Mutating a nanobody against valyl-tRNA synthetase

The target is a betaproteobacterial valyl-tRNA synthetase, the enzyme that attaches valine to its tRNA.

Target sequence, possibly a single domain: MNRAFLLAVTLAVSAPDVMAQEVSEGVKRACRSTADQTARTIAYAKRAKLDPASQVRKVADSWLEGVQTHMLLSASRADHLSEGELAALGYSYCVERRPTNVR

Starting nanobody: QVQLQESGGGLVQAGGSLRLSCAASGSISNGDIVGWYRQAPGKQREFVAISEGEDTLYAGSVKGRFTISRDNAKNTVYLQMNSLEPEDTAVYYCNVMKGSNSYWGQGTQVTVSA

Folding the sequences together gives this model.
Amino acid sequence: MNRAFLLAVTLAVSAPDVMAQEVSEGVKRACRSTADQTARTIAYAKRAKLDPASQVRKVADSWLEGVQTHMLLSASRADHLSEGELAALGYSYCVERRPTNVR
Amino acid sequence: QVQLQESGGGLVQAGGSLRLSCAASGSISNGDIVGWYRQAPGKQREFVAISEGEDTLYAGSVKGRFTISRDNAKNTVYLQMNSLEPEDTAVYYCNVMKGSNSYWGQGTQVTVSA
Repeated sequence: MNRAFLLAVTLAVSAPDVMAQEVSEGVKRACRSTADQTARTIAYAKRAKLDPASQVRKVADSWLEGVQTHMLLSASRADHLSEGELAALGYSYCVERRPTNVR
Repeated sequence: QVQLQESGGGLVQAGGSLRLSCAASGSISNGDIVGWYRQAPGKQREFVAISEGEDTLYAGSVKGRFTISRDNAKNTVYLQMNSLEPEDTAVYYCNVMKGSNSYWGQGTQVTVSA
């Protein structure tokens, strides 16, 4: 269901429930997919003794590319992070830095 | 909305050095990810160096020869390039990732002659 204008209705009653709409299912899917794929690629590159930055395929979206770049830097600083730890860090970063004008 | 302008490129002999600068029209903070990328003729743009806060990461081909740095008070990112090789010939692009946005400069040509 399209809920684009619920915000306009809620002057006194239900201002759009920002918490319920702040992390949409689309945002969660994009962040989980990007973080998991990036973490998997970094972990593979480390096991194969490849440069992780050369193995991560940059996505076209600036927000999600920023997530990938942050994860690469985090992995280089903390060499012992597991794939799961890196994915969790990437997911949290992704949700936190999502575009302000996208639901 | 941040505009970036690279400078410092040019023609240099193999073994020489260059320092690239990237001036930003807006503020650069430690939470921003800054980087240098390069594109040689007929090739895809490739990662050279990136930095976030005090963390840095370099492409293997430039590690030990190139150094990324920044001066947040001057809104400027630098790339010191030492021991240049002909294979370093490319257009070098500055990148700043700020929040969910990514900004790119127009690039500066670096040409390393044998």

The target's site is mostly helical, taking in Ala53, residues between Ser62 and Arg77, Tyr93, Glu96 and Arg97, plus loop residues Arg98 and Pro99. Numbering is sequential along each chain, without an antibody scheme. All structures and outcomes here come from computation, and none from experiment.

Trial 1. Q: May I ask whether changing the binder's isoleucine 33 to aspartate reduces its hold on the target? A: Yes, the predicted hold is greatly reduced. In the CDR1 loop, Ile33 rests against the target's Thr69 and His70, whereas the variant has no reliable placement. Burying a charge in place of a hydrophobic side chain is probably costly. Ile33 stays.

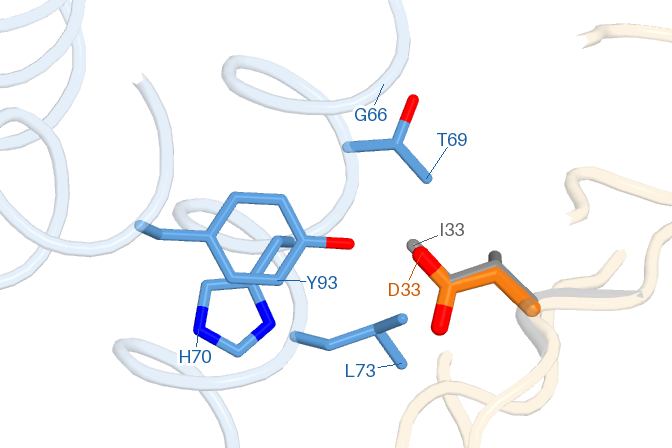
Isoleucine 33 to aspartate, overlaid on the earlier pose, with the old side chain gray, the new one orange and target residues including Thr69 and His70 blue. Only one of the repeated predictions is pictured each time, with dashes for its possible hydrogen bonds; a bond that most other predictions lack is treated as absent in the text.

Trial 2. Q: Is glycine 99 to arginine with serine 102 to phenylalanine affinity-enhancing, affinity-reducing or affinity-neutral? A: Strongly affinity-reducing, by prediction. The original CDR3 residues only graze the target's Arg97 and Ser62, respectively. With both enlarged, no convincing complex emerges, and either could be responsible. Neither is kept.

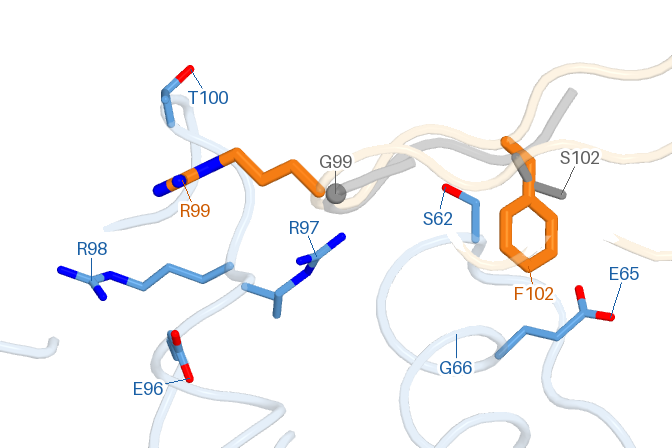
Glycine 99 to arginine and serine 102 to phenylalanine, with target Ser62, Glu65 and Arg97.

Trial 3. Q: Is the effect of serine 102 to phenylalanine alone on affinity positive, negative or null? A: The computed effect is sharply negative. This mutation suffices to leave the starting binder's placement uncertain, which Ser102's faint contact with target Ser62 does not explain. The starting design remains the best design so far.

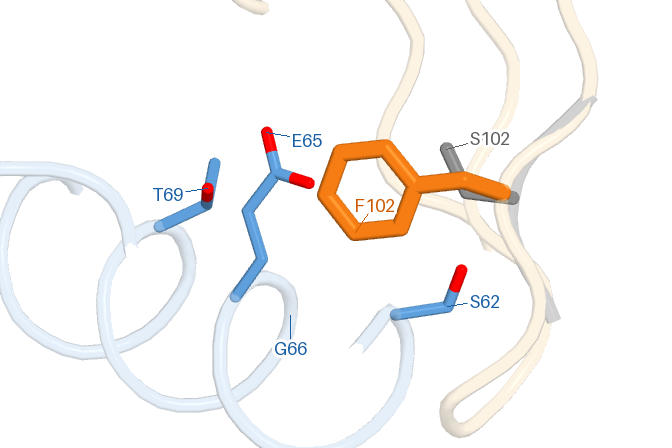
Serine 102 to phenylalanine, overlaid on the earlier pose, with target Ser62, Glu65 and Gly66.

Trial 4. Q: After methionine 97 to phenylalanine, how well does this nanobody bind? A: It is predicted to bind better than before. In CDR3, Met97 lies against target Glu65, while Phe97 keeps that contact and adds Gly66 and Thr69. The flat ring plausibly suits the helix surface that glycine leaves exposed. Phe97 is carried forward.

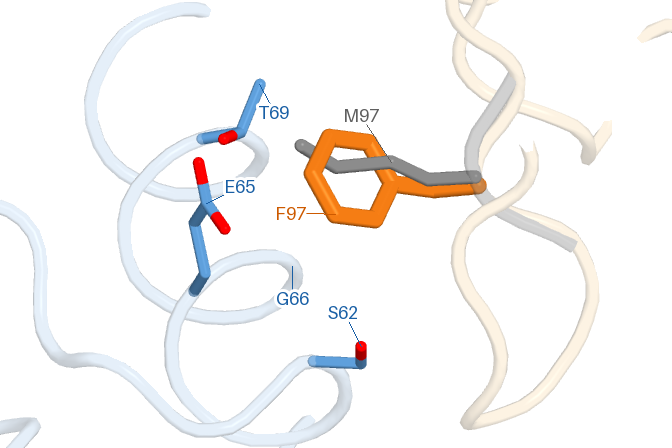
Methionine 97 to phenylalanine, with target Glu65, Gly66 and Thr69.

Trial 5. Q: With glutamate 54 to aspartate and glycine 99 to lysine, does the binder hold on more tightly? A: Seemingly not; its modelled grip loosens. Neither acid at CDR2 position 54 makes a lasting target contact. Lys99 merely brushes target Arg97, as glycine does, along with Arg98 and Thr100. It gains no firm interaction, but the contacts do not show which mutation costs more. Both are dropped.

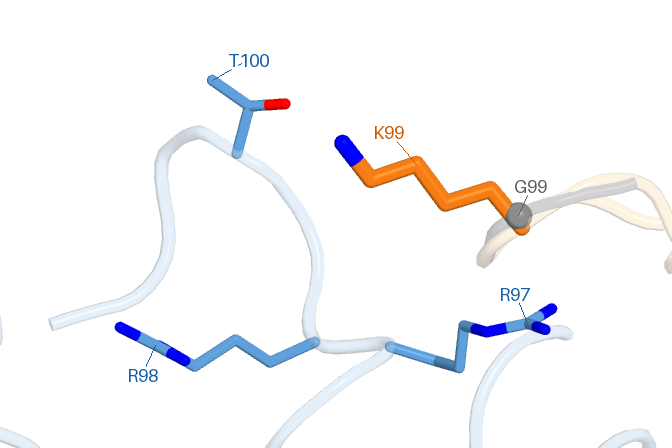
Glycine 99 to lysine, with target Arg97, Arg98 and Thr100.

Trial 6. Q: Does phenylalanine 97 to threonine with glycine 99 to glutamate reduce the binder's hold? A: Yes, the expected hold is much weaker. Phe97 covers target Glu65, Gly66 and Thr69, and Gly99 skims target Arg97, but the variant cannot be placed with confidence. Threonine may be too small to replace the ring, though glutamate could also contribute. Phe97 and Gly99 stay.

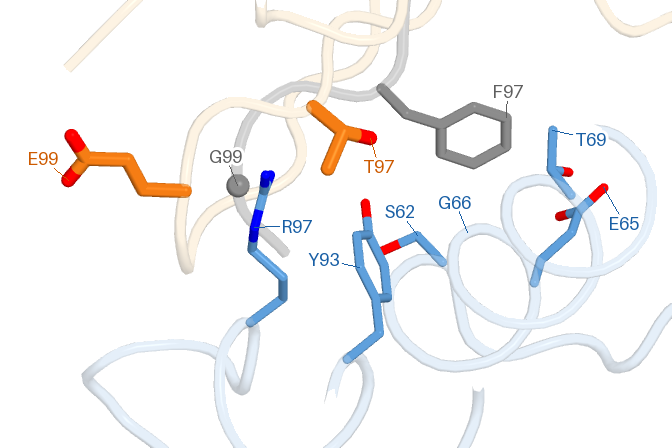
Phenylalanine 97 to threonine and glycine 99 to glutamate, with target Glu65, Gly66, Thr69 and Arg97.

Trial 7. Q: How would you categorise serine 100 to isoleucine: affinity-enhancing, affinity-reducing or affinity-neutral? A: Severely affinity-reducing, as modelled. Ser100 in CDR3 nestles against target Trp63 and Pro99, and its backbone hydrogen-bonds to that of Trp63. With isoleucine there is no dependable pose, perhaps because a bulkier side chain prevents this close approach. Ser100 is retained.

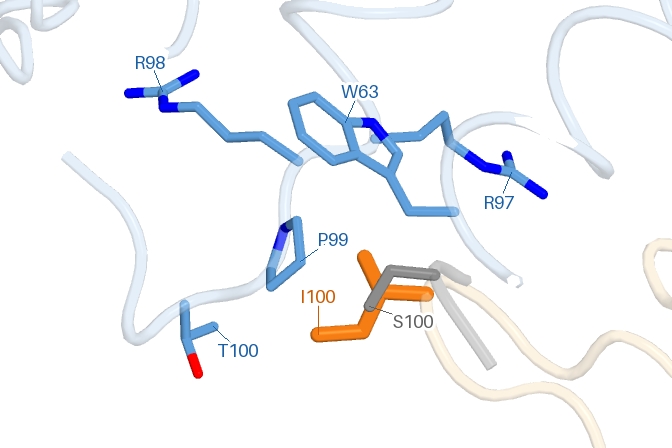
Serine 100 to isoleucine, with target Trp63 and Pro99.

Trial 8. Q: Is the effect of asparagine 101 to threonine on affinity positive, negative or null? A: Negative, according to the prediction. Either residue at this CDR3 position hardly reaches target Ser62. However, the binder's Phe97 exchanges its contacts with target Glu65 and Thr69 for one with Trp63, suggesting that the branched threonine shifts the loop. Asn101 stays.

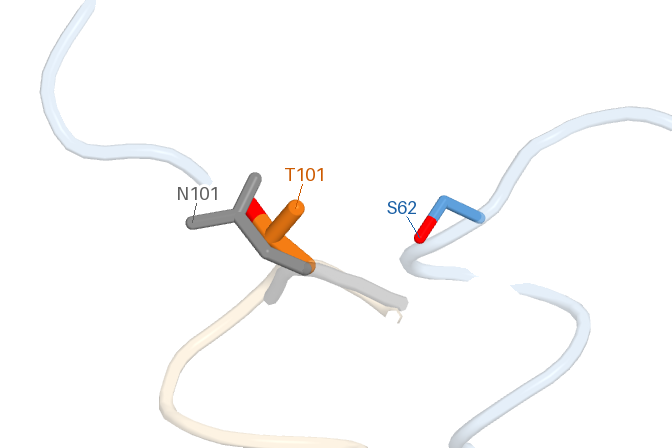
Asparagine 101 to threonine, with target Ser62.

Trial 9. Q: After phenylalanine 97 to tryptophan and serine 102 to asparagine, how well does the nanobody bind? A: It is expected to bind far less well. Trp97 still meets target Glu65 and Gly66 but trades Thr69 for Ser62, which binder position 102 contacts both before and after. The larger ring may fit the helix poorly, although its effect cannot be separated from asparagine's. Both are discarded.

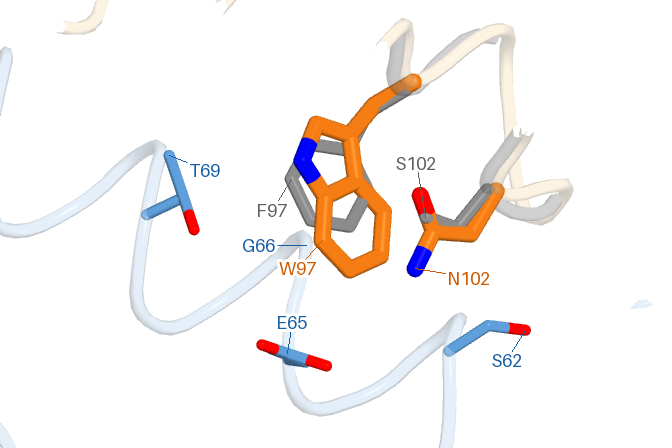
Phenylalanine 97 to tryptophan and serine 102 to asparagine, with target Ser62, Glu65, Gly66 and Thr69.

Trial 10. Q: Does the variant with isoleucine 50 to leucine and glycine 99 to tryptophan hold on more tightly? A: Seemingly yes, its predicted grip tightens. Leu50 in CDR2 keeps isoleucine's contacts with target Thr69 and Leu73. Trp99 leans on target Arg97, which glycine scarcely reaches, and hydrogen-bonds to the backbone of target Arg98. Aromatic rings often pair well with arginine, but either mutation could supply the gain. Both join Phe97 in the best design so far.

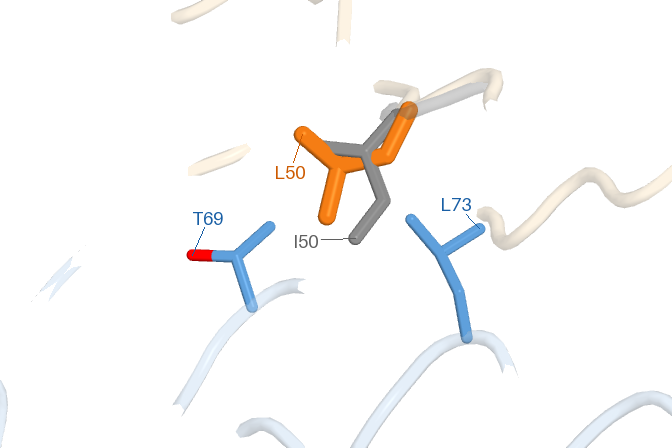
Isoleucine 50 to leucine, with target Thr69 and Leu73.

Trial 11. Q: If you don't mind my asking, does glutamate 52 to valine with serine 100 to tyrosine reduce the hold? A: Yes, the computed hold falls steeply. Glu52 in CDR2 hydrogen-bonds to target His70, and Ser100 makes backbone hydrogen bonds with target Ser62 and Trp63. The variant has no trustworthy pose. Valine's side chain cannot hydrogen-bond and tyrosine may crowd the loop, so both are suspects. Neither is kept.

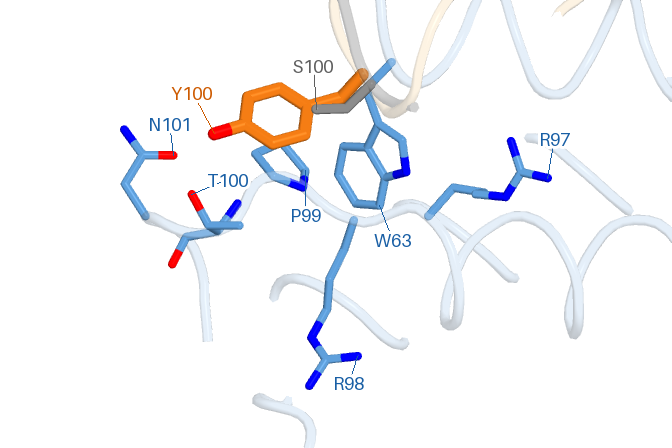
Serine 100 to tyrosine, overlaid on the earlier pose, with target Trp63 and Pro99.

Trial 12. Q: Is glutamate 52 to lysine with aspartate 55 to leucine affinity-enhancing, affinity-reducing or affinity-neutral? A: Heavily affinity-reducing, by computation. CDR2 gives up both the acid that hydrogen-bonds to target His70 and the one that forms a salt bridge with target Arg77, and the binder's placement becomes unclear. This patch probably prefers negative partners, though neither mutation is tested alone. Both acids stay.

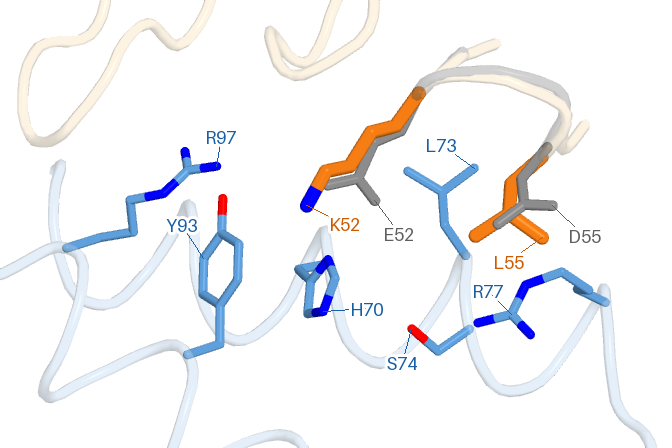
Glutamate 52 to lysine and aspartate 55 to leucine, overlaid on the earlier pose, with target His70 and Arg77.

Trial 13. Q: Is the effect of glycine 31 to serine with serine 102 to lysine positive, negative or null? A: Positive for predicted affinity. In CDR1, position 31 goes from grazing target Arg97 to making a backbone hydrogen bond with it. Lys102 replaces a faint touch on target Ser62 with packing and a salt bridge to Glu65. Together these apparently outweigh the loss of binder Ser100's hydrogen bond to target Ser62. Both mutations are carried forward.

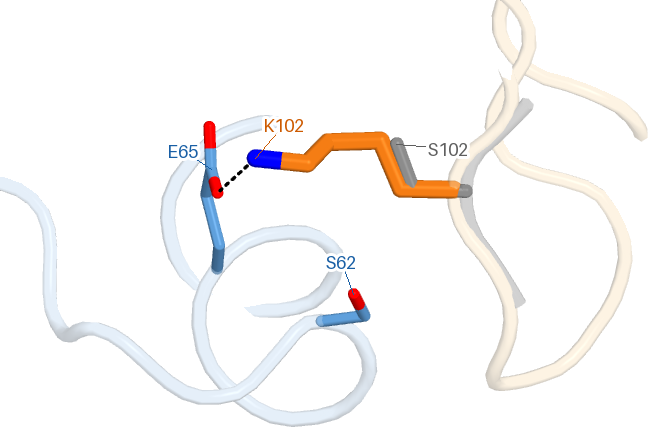
Serine 102 to lysine, with target Ser62 and Glu65.

Trial 14. Q: After asparagine 101 to aspartate, how well does the nanobody bind? A: About as well as before, the prediction suggests. Both residues only skim target Ser62. Aspartate's similar shape probably preserves the loop, while its charge finds no partner. The best design so far keeps Asn101.

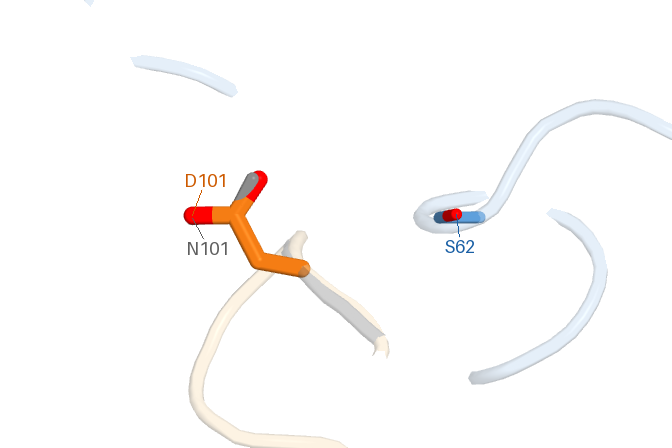
Asparagine 101 to aspartate, with target Ser62.

Trial 15. Q: With tryptophan 99 to arginine and asparagine 101 to aspartate, does the binder hold on more tightly? A: Seemingly not; its modelled grip stays similar. Trp99 lies against target Glu96 and Arg97 and bonds to Arg98's backbone. Arg99 instead hydrogen-bonds to the backbone of target Glu96, which may compensate. Asp101 loses the slight contact with target Ser62. Neither mutation is adopted.

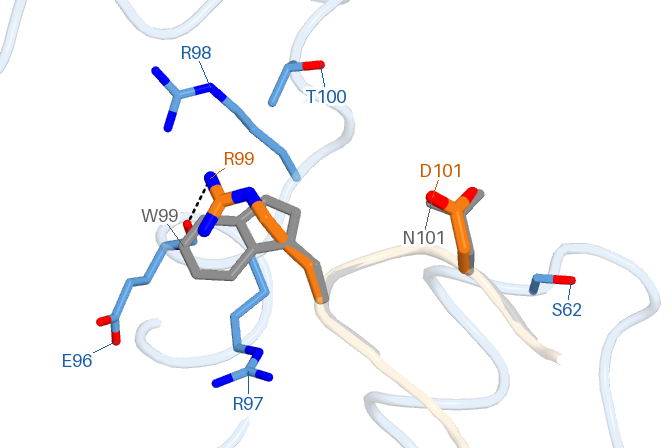
Tryptophan 99 to arginine and asparagine 101 to aspartate, with target Ser62, Glu96, Arg97 and Arg98.

Trial 16. Q: Does tryptophan 99 to arginine with lysine 102 to phenylalanine reduce the hold? A: No, the predicted hold is about the same. Arg99 hydrogen-bonds to the target backbone at Glu96 and Arg98, while resting against the like-charged Arg97. Phe102 forfeits the salt bridge but covers target Ser62, Glu65 and Gly66, with a backbone hydrogen bond to Ser62. The binder's Phe97 trades target Glu65 for Trp63 and Tyr93. Gains and losses seem to balance, and the contrast with trial 3 suggests that Phe102's effect depends on its surroundings. Neither mutation is kept.

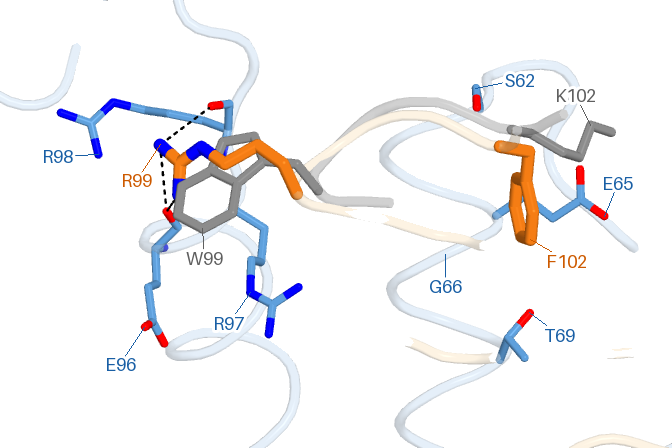
Tryptophan 99 to arginine and lysine 102 to phenylalanine, with target Ser62, Glu65, Glu96 and Arg97.

The best design overall comes from trial 13. It carries Ser31, Leu50, Phe97, Trp99 and Lys102 as mutations and is predicted to bind far better than the starting nanobody.

Final sequence: QVQLQESGGGLVQAGGSLRLSCAASGSISNSDIVGWYRQAPGKQREFVALSEGEDTLYAGSVKGRFTISRDNAKNTVYLQMNSLEPEDTAVYYCNVFKWSNKYWGQGTQVTVSA

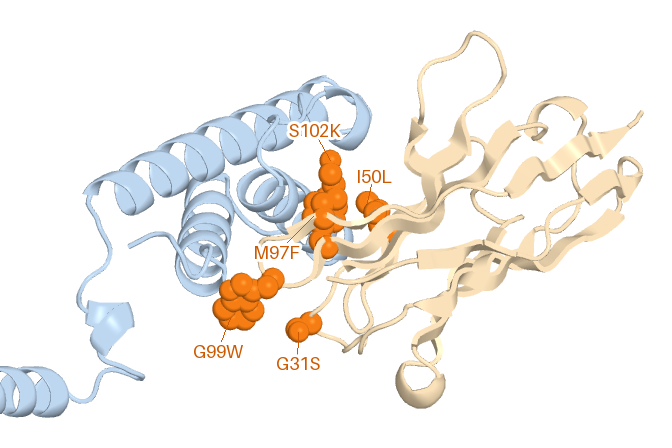
The whole final complex, with the target pale blue, the binder pale orange and side chains that differ from the start as orange spheres.

Against this target, the predictions favor hydrophobic contact along the helix from Glu65 to Leu73. The binder's Phe97 covers target Glu65 and Gly66, its Ile33 and Leu50 meet Thr69 and Leu73, and its Leu57 meets Leu72. Framework Phe47 adds contact with target Ala53. They also favor acids at binder positions 52 and 55, facing target His70 and Arg77, and a small serine at 100 whose backbone pairs with target Trp63.

Other favored features arrive in pairs, so their separate worth is uncertain: Leu50 with a Trp99 that reaches target residues 96 to 98, and Ser31 with a Lys102 that bridges to target Glu65. In the final design, arginine at 99 appears to serve about as well, even alongside phenylalanine at 102.

The predictions argue against aspartate at binder position 33, bulk at 100, threonine at 101 and, in the starting design, phenylalanine at 102. On the weaker evidence of paired mutations, they also discourage removing the acids at 52 and 55 or replacing Phe97 with threonine or tryptophan.